Q: The target is a ketosteroid isomerase-like enzyme from Cyanophyceae: MNPDEAAIRQVLNRWAEATREGRQDDVLAHHQDDLVIFDVLSPLRYTSAAQYRASWESWQPDARGAVLFALQDLAVEAGADVGYAFGLLQCGGTLPDGQMFSDMVRITFGLRKRDGRWKVAHQHVSRPIDRG

The starting binder is a nanobody: QVQLVESGGGLVQAGGSLRLSCGASGTIFNIVRRGWYRQASGKQRELVASIDDDGAAIYADSVKGRFTISRDNAKNTVYLQMNSLKPEDTAVYYCKARVLFRYATVDYWGQGTQVTVSS

How does it sit on the enzyme?

A: All structures and outcomes here are computed predictions, untested by experiment. Numbering is sequential along each chain, with no antibody scheme.

The binder's CDR3 loop makes most of the contacts. Its Tyr103 lies against target Phe69, Leu89, Val105 and Val125 and hydrogen bonds to target Tyr52. Binder Leu100 rests on target Val40 and Leu41, while binder Phe101, Ala104 and Val106 gather around the target's own Phe101. Binder Arg98 forms a salt bridge with target Asp130.

Q: What does the first trial, I58Y/F101I, do?

A: Binder Ile58 touches target Arg131, and binder Phe101 meets target Pro61, Leu95 and Phe101. The predicted effect is positive, and both substitutions are kept. Tyr58 finds no steady partner and Ile101 loses target Leu95, but binder Tyr103 gains a hydrogen bond to target Asp39 and contact with target Val40. A smaller residue at 101 may let the loop settle better.

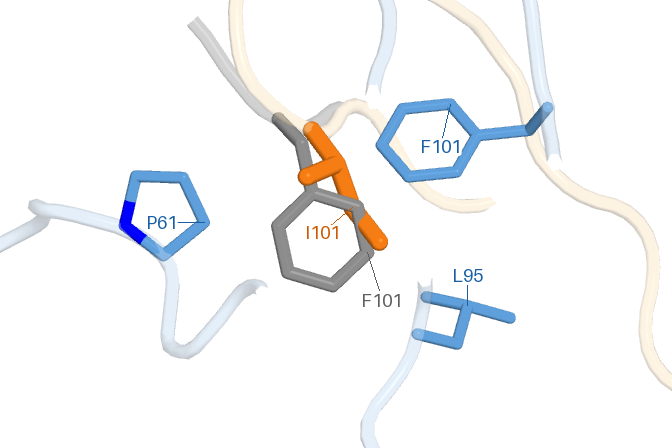
F101I near target Pro61, Leu95 and Phe101, with the old side chain gray, the new one orange and target residues blue. Dashes in these pictures mark polar contacts in a single prediction; the text goes by what most predictions agree on, which may be fewer bonds.

Q: What about R33H/T105D?

A: Binder Arg33 hydrogen bonds to the backbone of target Asp130 and touches target Arg131; Thr105 bonds to target Asp103 through backbone and side chain. The modelled interaction gets far weaker, so the pair is dropped. The binder cannot be placed reliably, though an aspartate beside target Asp103 would plausibly be repelled.

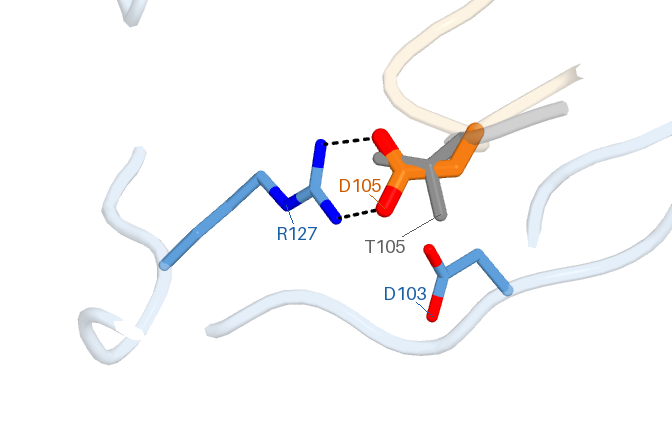
T105D with target Asp103 and Arg127.

Q: How does R98Y/L100V fare?

A: It replaces the salt bridge partner of target Asp130 and the leucine on target Val40 and Leu41. The predicted effect is negative. Tyr98 holds no lasting contact, and Val100 reaches only target Leu41. Either the lost charge pair or the shorter side chain could be responsible.

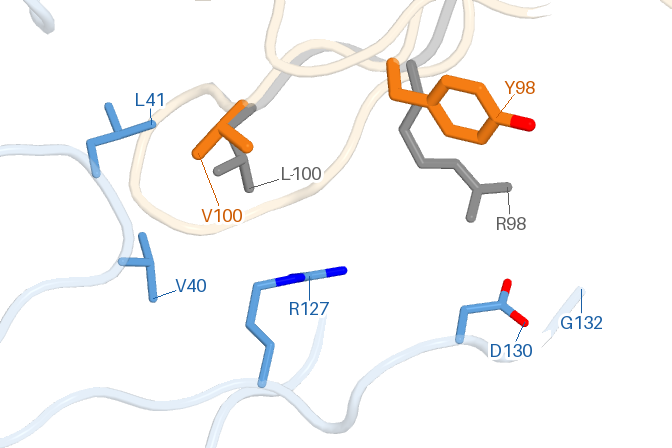
R98Y/L100V with target Val40, Leu41, Arg127 and Asp130.

Q: And F29W/I101L?

A: Binder Phe29 grazes target Trp59, and Ile101 sits against target Pro61 and Phe101. Here the modelled interaction gets much weaker. Trp29 meets target Trp59 and Pro61, and Leu101 keeps the same partners, but binder Tyr103 loses its recently gained contacts. Either substitution may shift the loop.

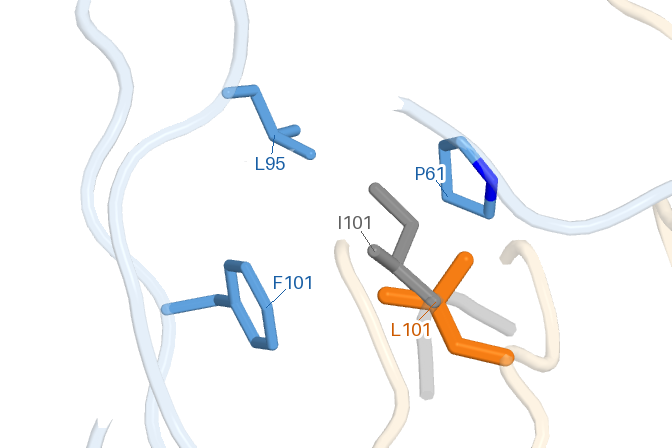
I101L beside target Pro61, Leu95 and Phe101.

Q: What happens with Y103N/A104V?

A: Binder Tyr103 occupies its hydrophobic cluster and bonds to target Asp39 and Tyr52; Ala104 touches target Cys91, Phe101 and Asp103. The predicted effect is strongly negative, with no dependable structure to inspect. Asparagine may be too short for the site, and valine too bulky at 104.

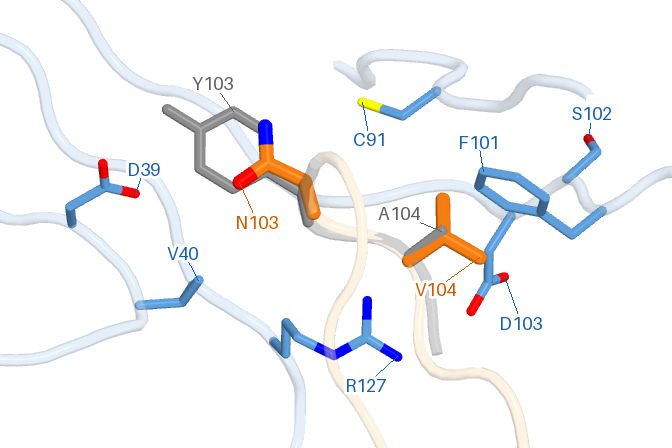
Y103N/A104V with target Asp39, Val40, Cys91 and Phe101.

Q: What about Y103K/T105A?

A: This replaces that same tyrosine, plus the threonine bonded to target Asp103. The modelled interaction gets stronger, making this the best design so far. Lys103 forms a salt bridge with target Asp39, lies along target Val40, Phe69, Leu89 and Val125, and keeps a backbone hydrogen bond to target Arg127. Ala105 retains only the backbone bond. Lysine plausibly suits a greasy site containing an acid, though its share of the gain is not isolated.

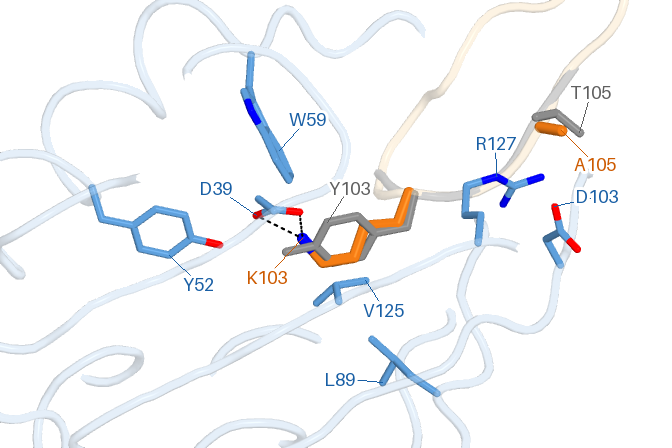
Y103K/T105A with target Asp39, Tyr52, Leu89 and Asp103.

Q: How does R102Y/A105Y compare with that design?

A: Binder Arg102 now touches target Val67, and Ala105 has its backbone bond to target Asp103. The predicted effect is negative. Tyr102 meets target Pro61, and Tyr105 keeps the bond while leaning on target Arg127. Binder Leu100 loses that arginine, so the new ring may displace existing packing.

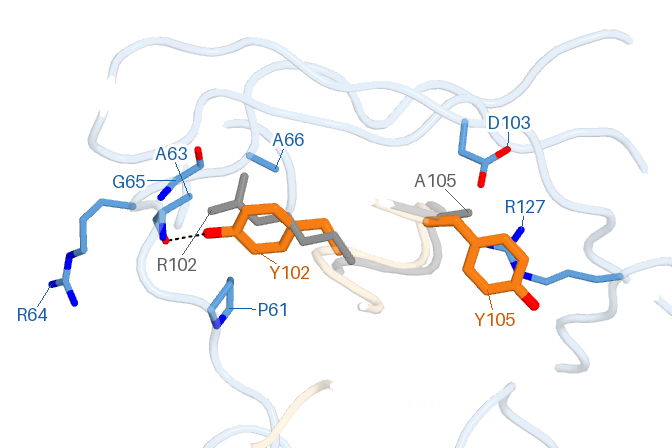
R102Y/A105Y with target Pro61, Asp103 and Arg127.

Q: And R102G/K103Y?

A: Beforehand, Arg102 touches target Val67 and Lys103 pairs with target Asp39. The modelled interaction is essentially unchanged, and the best design so far stays. Gly102 brushes target Trp59, while Tyr103 restores hydrogen bonds to target Asp39 and Tyr52. Tyrosine may be a comparable fit here, or the two substitutions may offset each other.

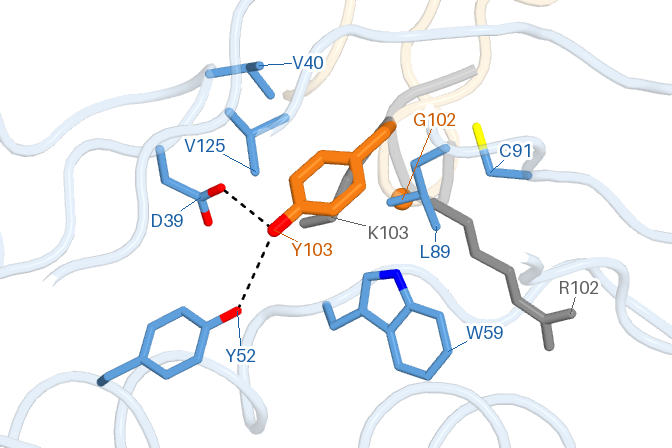
R102G/K103Y with target Asp39, Tyr52, Trp59 and Leu89.

Q: What does T27N/R33S do in CDR1?

A: Binder Thr27 has no stable contact, while Arg33 bonds to the backbone of target Asp130 and Arg131. The modelled interaction gets weaker. Asn27 gains a hydrogen bond to target Asp62, but Ser33 has no steady partner, and binder Leu47 and Ser50 lose contacts with the target's C-terminal tail. Arginine's reach probably helps hold that tail.

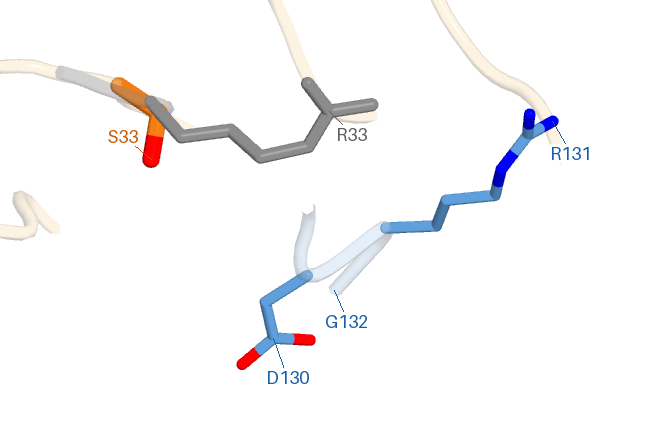
R33S with target Asp130, Arg131 and Gly132.

Q: What comes of Y58F/A105P?

A: In the best design so far, Tyr58 rests on target Arg131 and Ala105 bonds to target Asp103. The predicted effect is negative. Phe58 keeps its contact; Pro105 touches target Asp103 and Arg127 but loses the backbone bond. Proline has no amide hydrogen to donate, a likely cause.

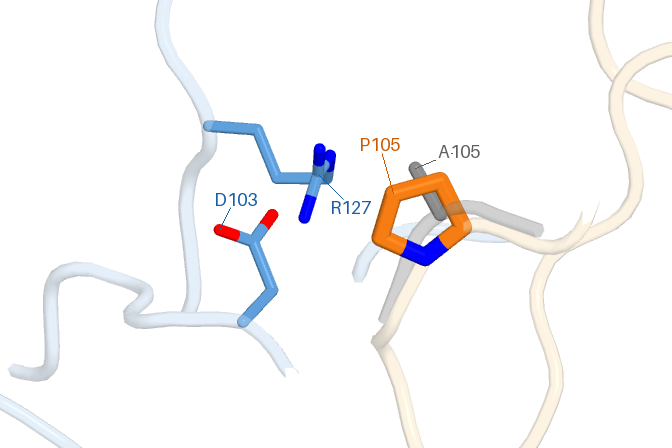
A105P with target Asp103 and Arg127.

Q: And L100V/R102H?

A: Binder Leu100 spans target Val40, Leu41 and Arg127, and Arg102 meets target Val67. The result is a weaker modelled interaction. His102 hydrogen bonds to target Gln60, but Val100 again keeps only target Leu41, suggesting that leucine's length matters.

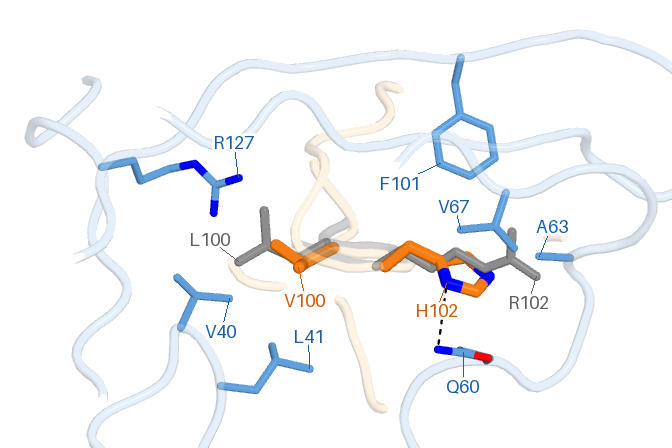
L100V/R102H with target Val40, Leu41, Gln60 and Val67.

Q: How about F29T/Y58E?

A: Binder Phe29 has no consistent partner here, and Tyr58 lies against target Arg131. The predicted effect is negative. Thr29 stays unengaged, Glu58 only skims the target's tail, and binder Arg33 and Ser50 each lose a contact with target Arg131. A ring may support that arginine better than an opposite charge does.

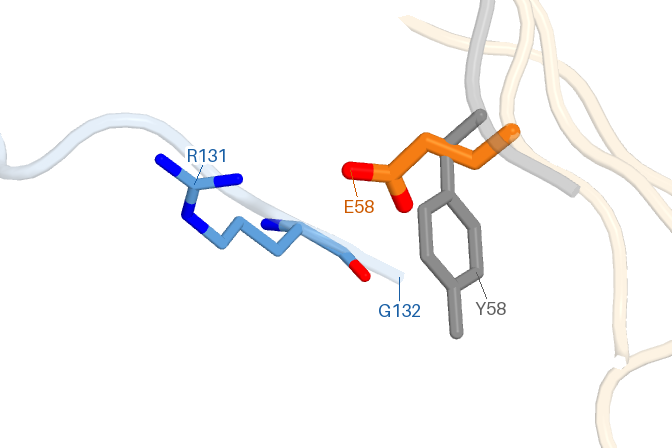
Y58E with target Arg131 and Gly132.

Q: What does V99K/R102D do?

A: Binder Val99 makes no steady contact, and Arg102 touches target Val67. The modelled interaction gets stronger, and both substitutions carry forward. Lys99 forms a salt bridge with target Asp62. Asp102 rests on target Trp59 but lies near the like charge of target Asp39. The new bridge may outweigh that repulsion, though neither substitution is tested alone.

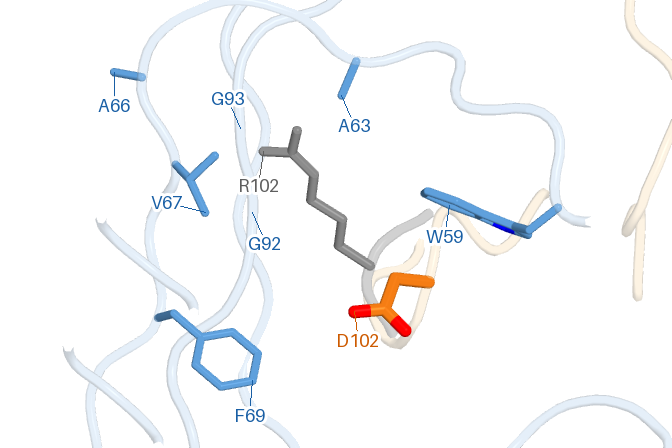
R102D with target Trp59, Val67 and Phe69.

Q: From there, what about D102G/A105T?

A: This replaces the aspartate on target Trp59 and the alanine bonded to target Asp103. The predicted effect is negative. Gly102 only grazes target Val40 and Leu41, while Thr105 adds hydrogen bonds to target Asp103 and Arg127. Lost packing or glycine's flexibility may cost more than those bonds return.

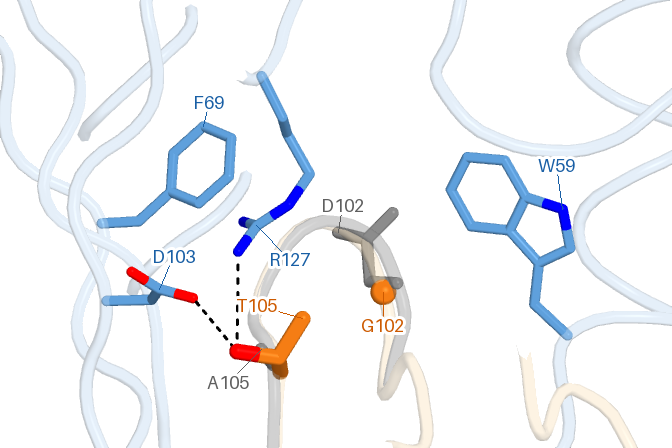
D102G/A105T with target Trp59, Asp103 and Arg127.

Q: And K103Y/A105T?

A: Binder Lys103 pairs with target Asp39, and Ala105 has just its backbone bond. The modelled interaction gets far weaker. Tyr103 bonds to target Asp39 and Tyr52, and Thr105 to target Asp103 and Arg127, but the salt bridge is gone and binder Asp102 leaves target Trp59. Since tyrosine is tolerated beside Gly102, lysine's charge may matter more with an acidic neighbour; threonine could also contribute.

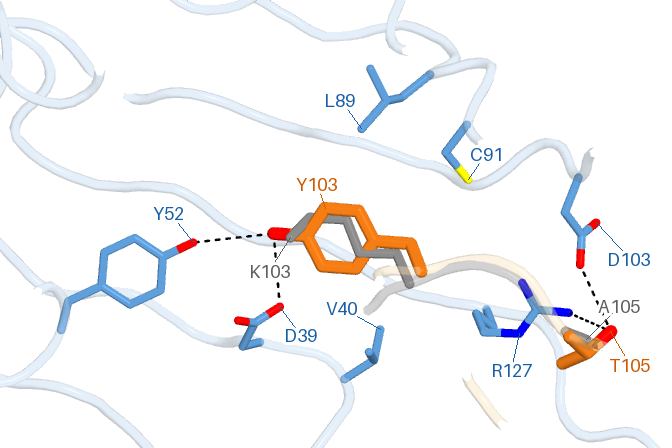
K103Y/A105T with target Asp39, Tyr52, Asp103 and Arg127.

Q: How does Y58E/A104V fare?

A: Binder Tyr58 touches target Arg131, and Ala104 fits against target Cys91 and Phe101. The predicted effect is strongly negative. Glu58 still meets the arginine and Val104 adds target Ser102 and Asp103, but binder Arg33 and Leu47 each lose a tail contact. Crowding at 104 or a loosened tail is possible; the contacts do not settle which.

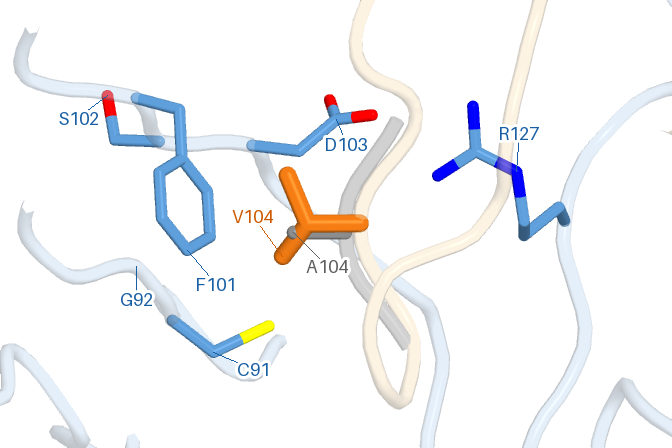
A104V with target Cys91, Phe101, Ser102 and Asp103.

Q: Which design is best overall?

A: The one carrying I58Y/V99K/F101I/R102D/Y103K/T105A. Its interface is confidently predicted, and its modelled interaction is far stronger than the starting design's.

Its sequence is: QVQLVESGGGLVQAGGSLRLSCGASGTIFNIVRRGWYRQASGKQRELVASIDDDGAAYYADSVKGRFTISRDNAKNTVYLQMNSLKPEDTAVYYCKARKLIDKAAVDYWGQGTQVTVSS

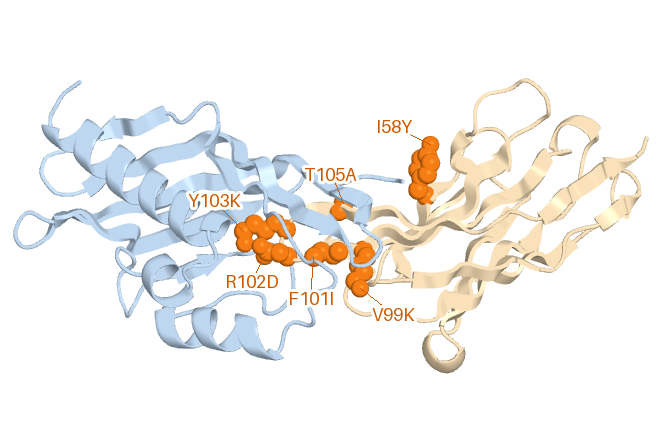
The whole final complex, target pale blue and binder pale orange, with side chains that differ from the start as orange spheres.

Q: What does this target want from a binder?

A: The predictions favor a CDR3 that combines hydrophobic packing with positive charges facing the target's acids: binder Arg98, Lys99 and Lys103 pair with target Asp130, Asp62 and Asp39, respectively. Around them, the preferred binder has leucine's reach at 100, isoleucine at 101, aspartate at 102 alongside the lysines, and small alanines at 104 and 105. Outside CDR3, a long Arg33 and an aromatic residue at 58 appear to support the target's tail.

Because substitutions come in pairs, each preference is an inference. With that caution, the predictions argue against shortening binder positions 33 or 100, and against glutamate at 58, asparagine at 103, valine at 104, or proline, aspartate and bulkier residues at 105. Extra hydrogen bonds alone do not ensure a stronger modelled interaction.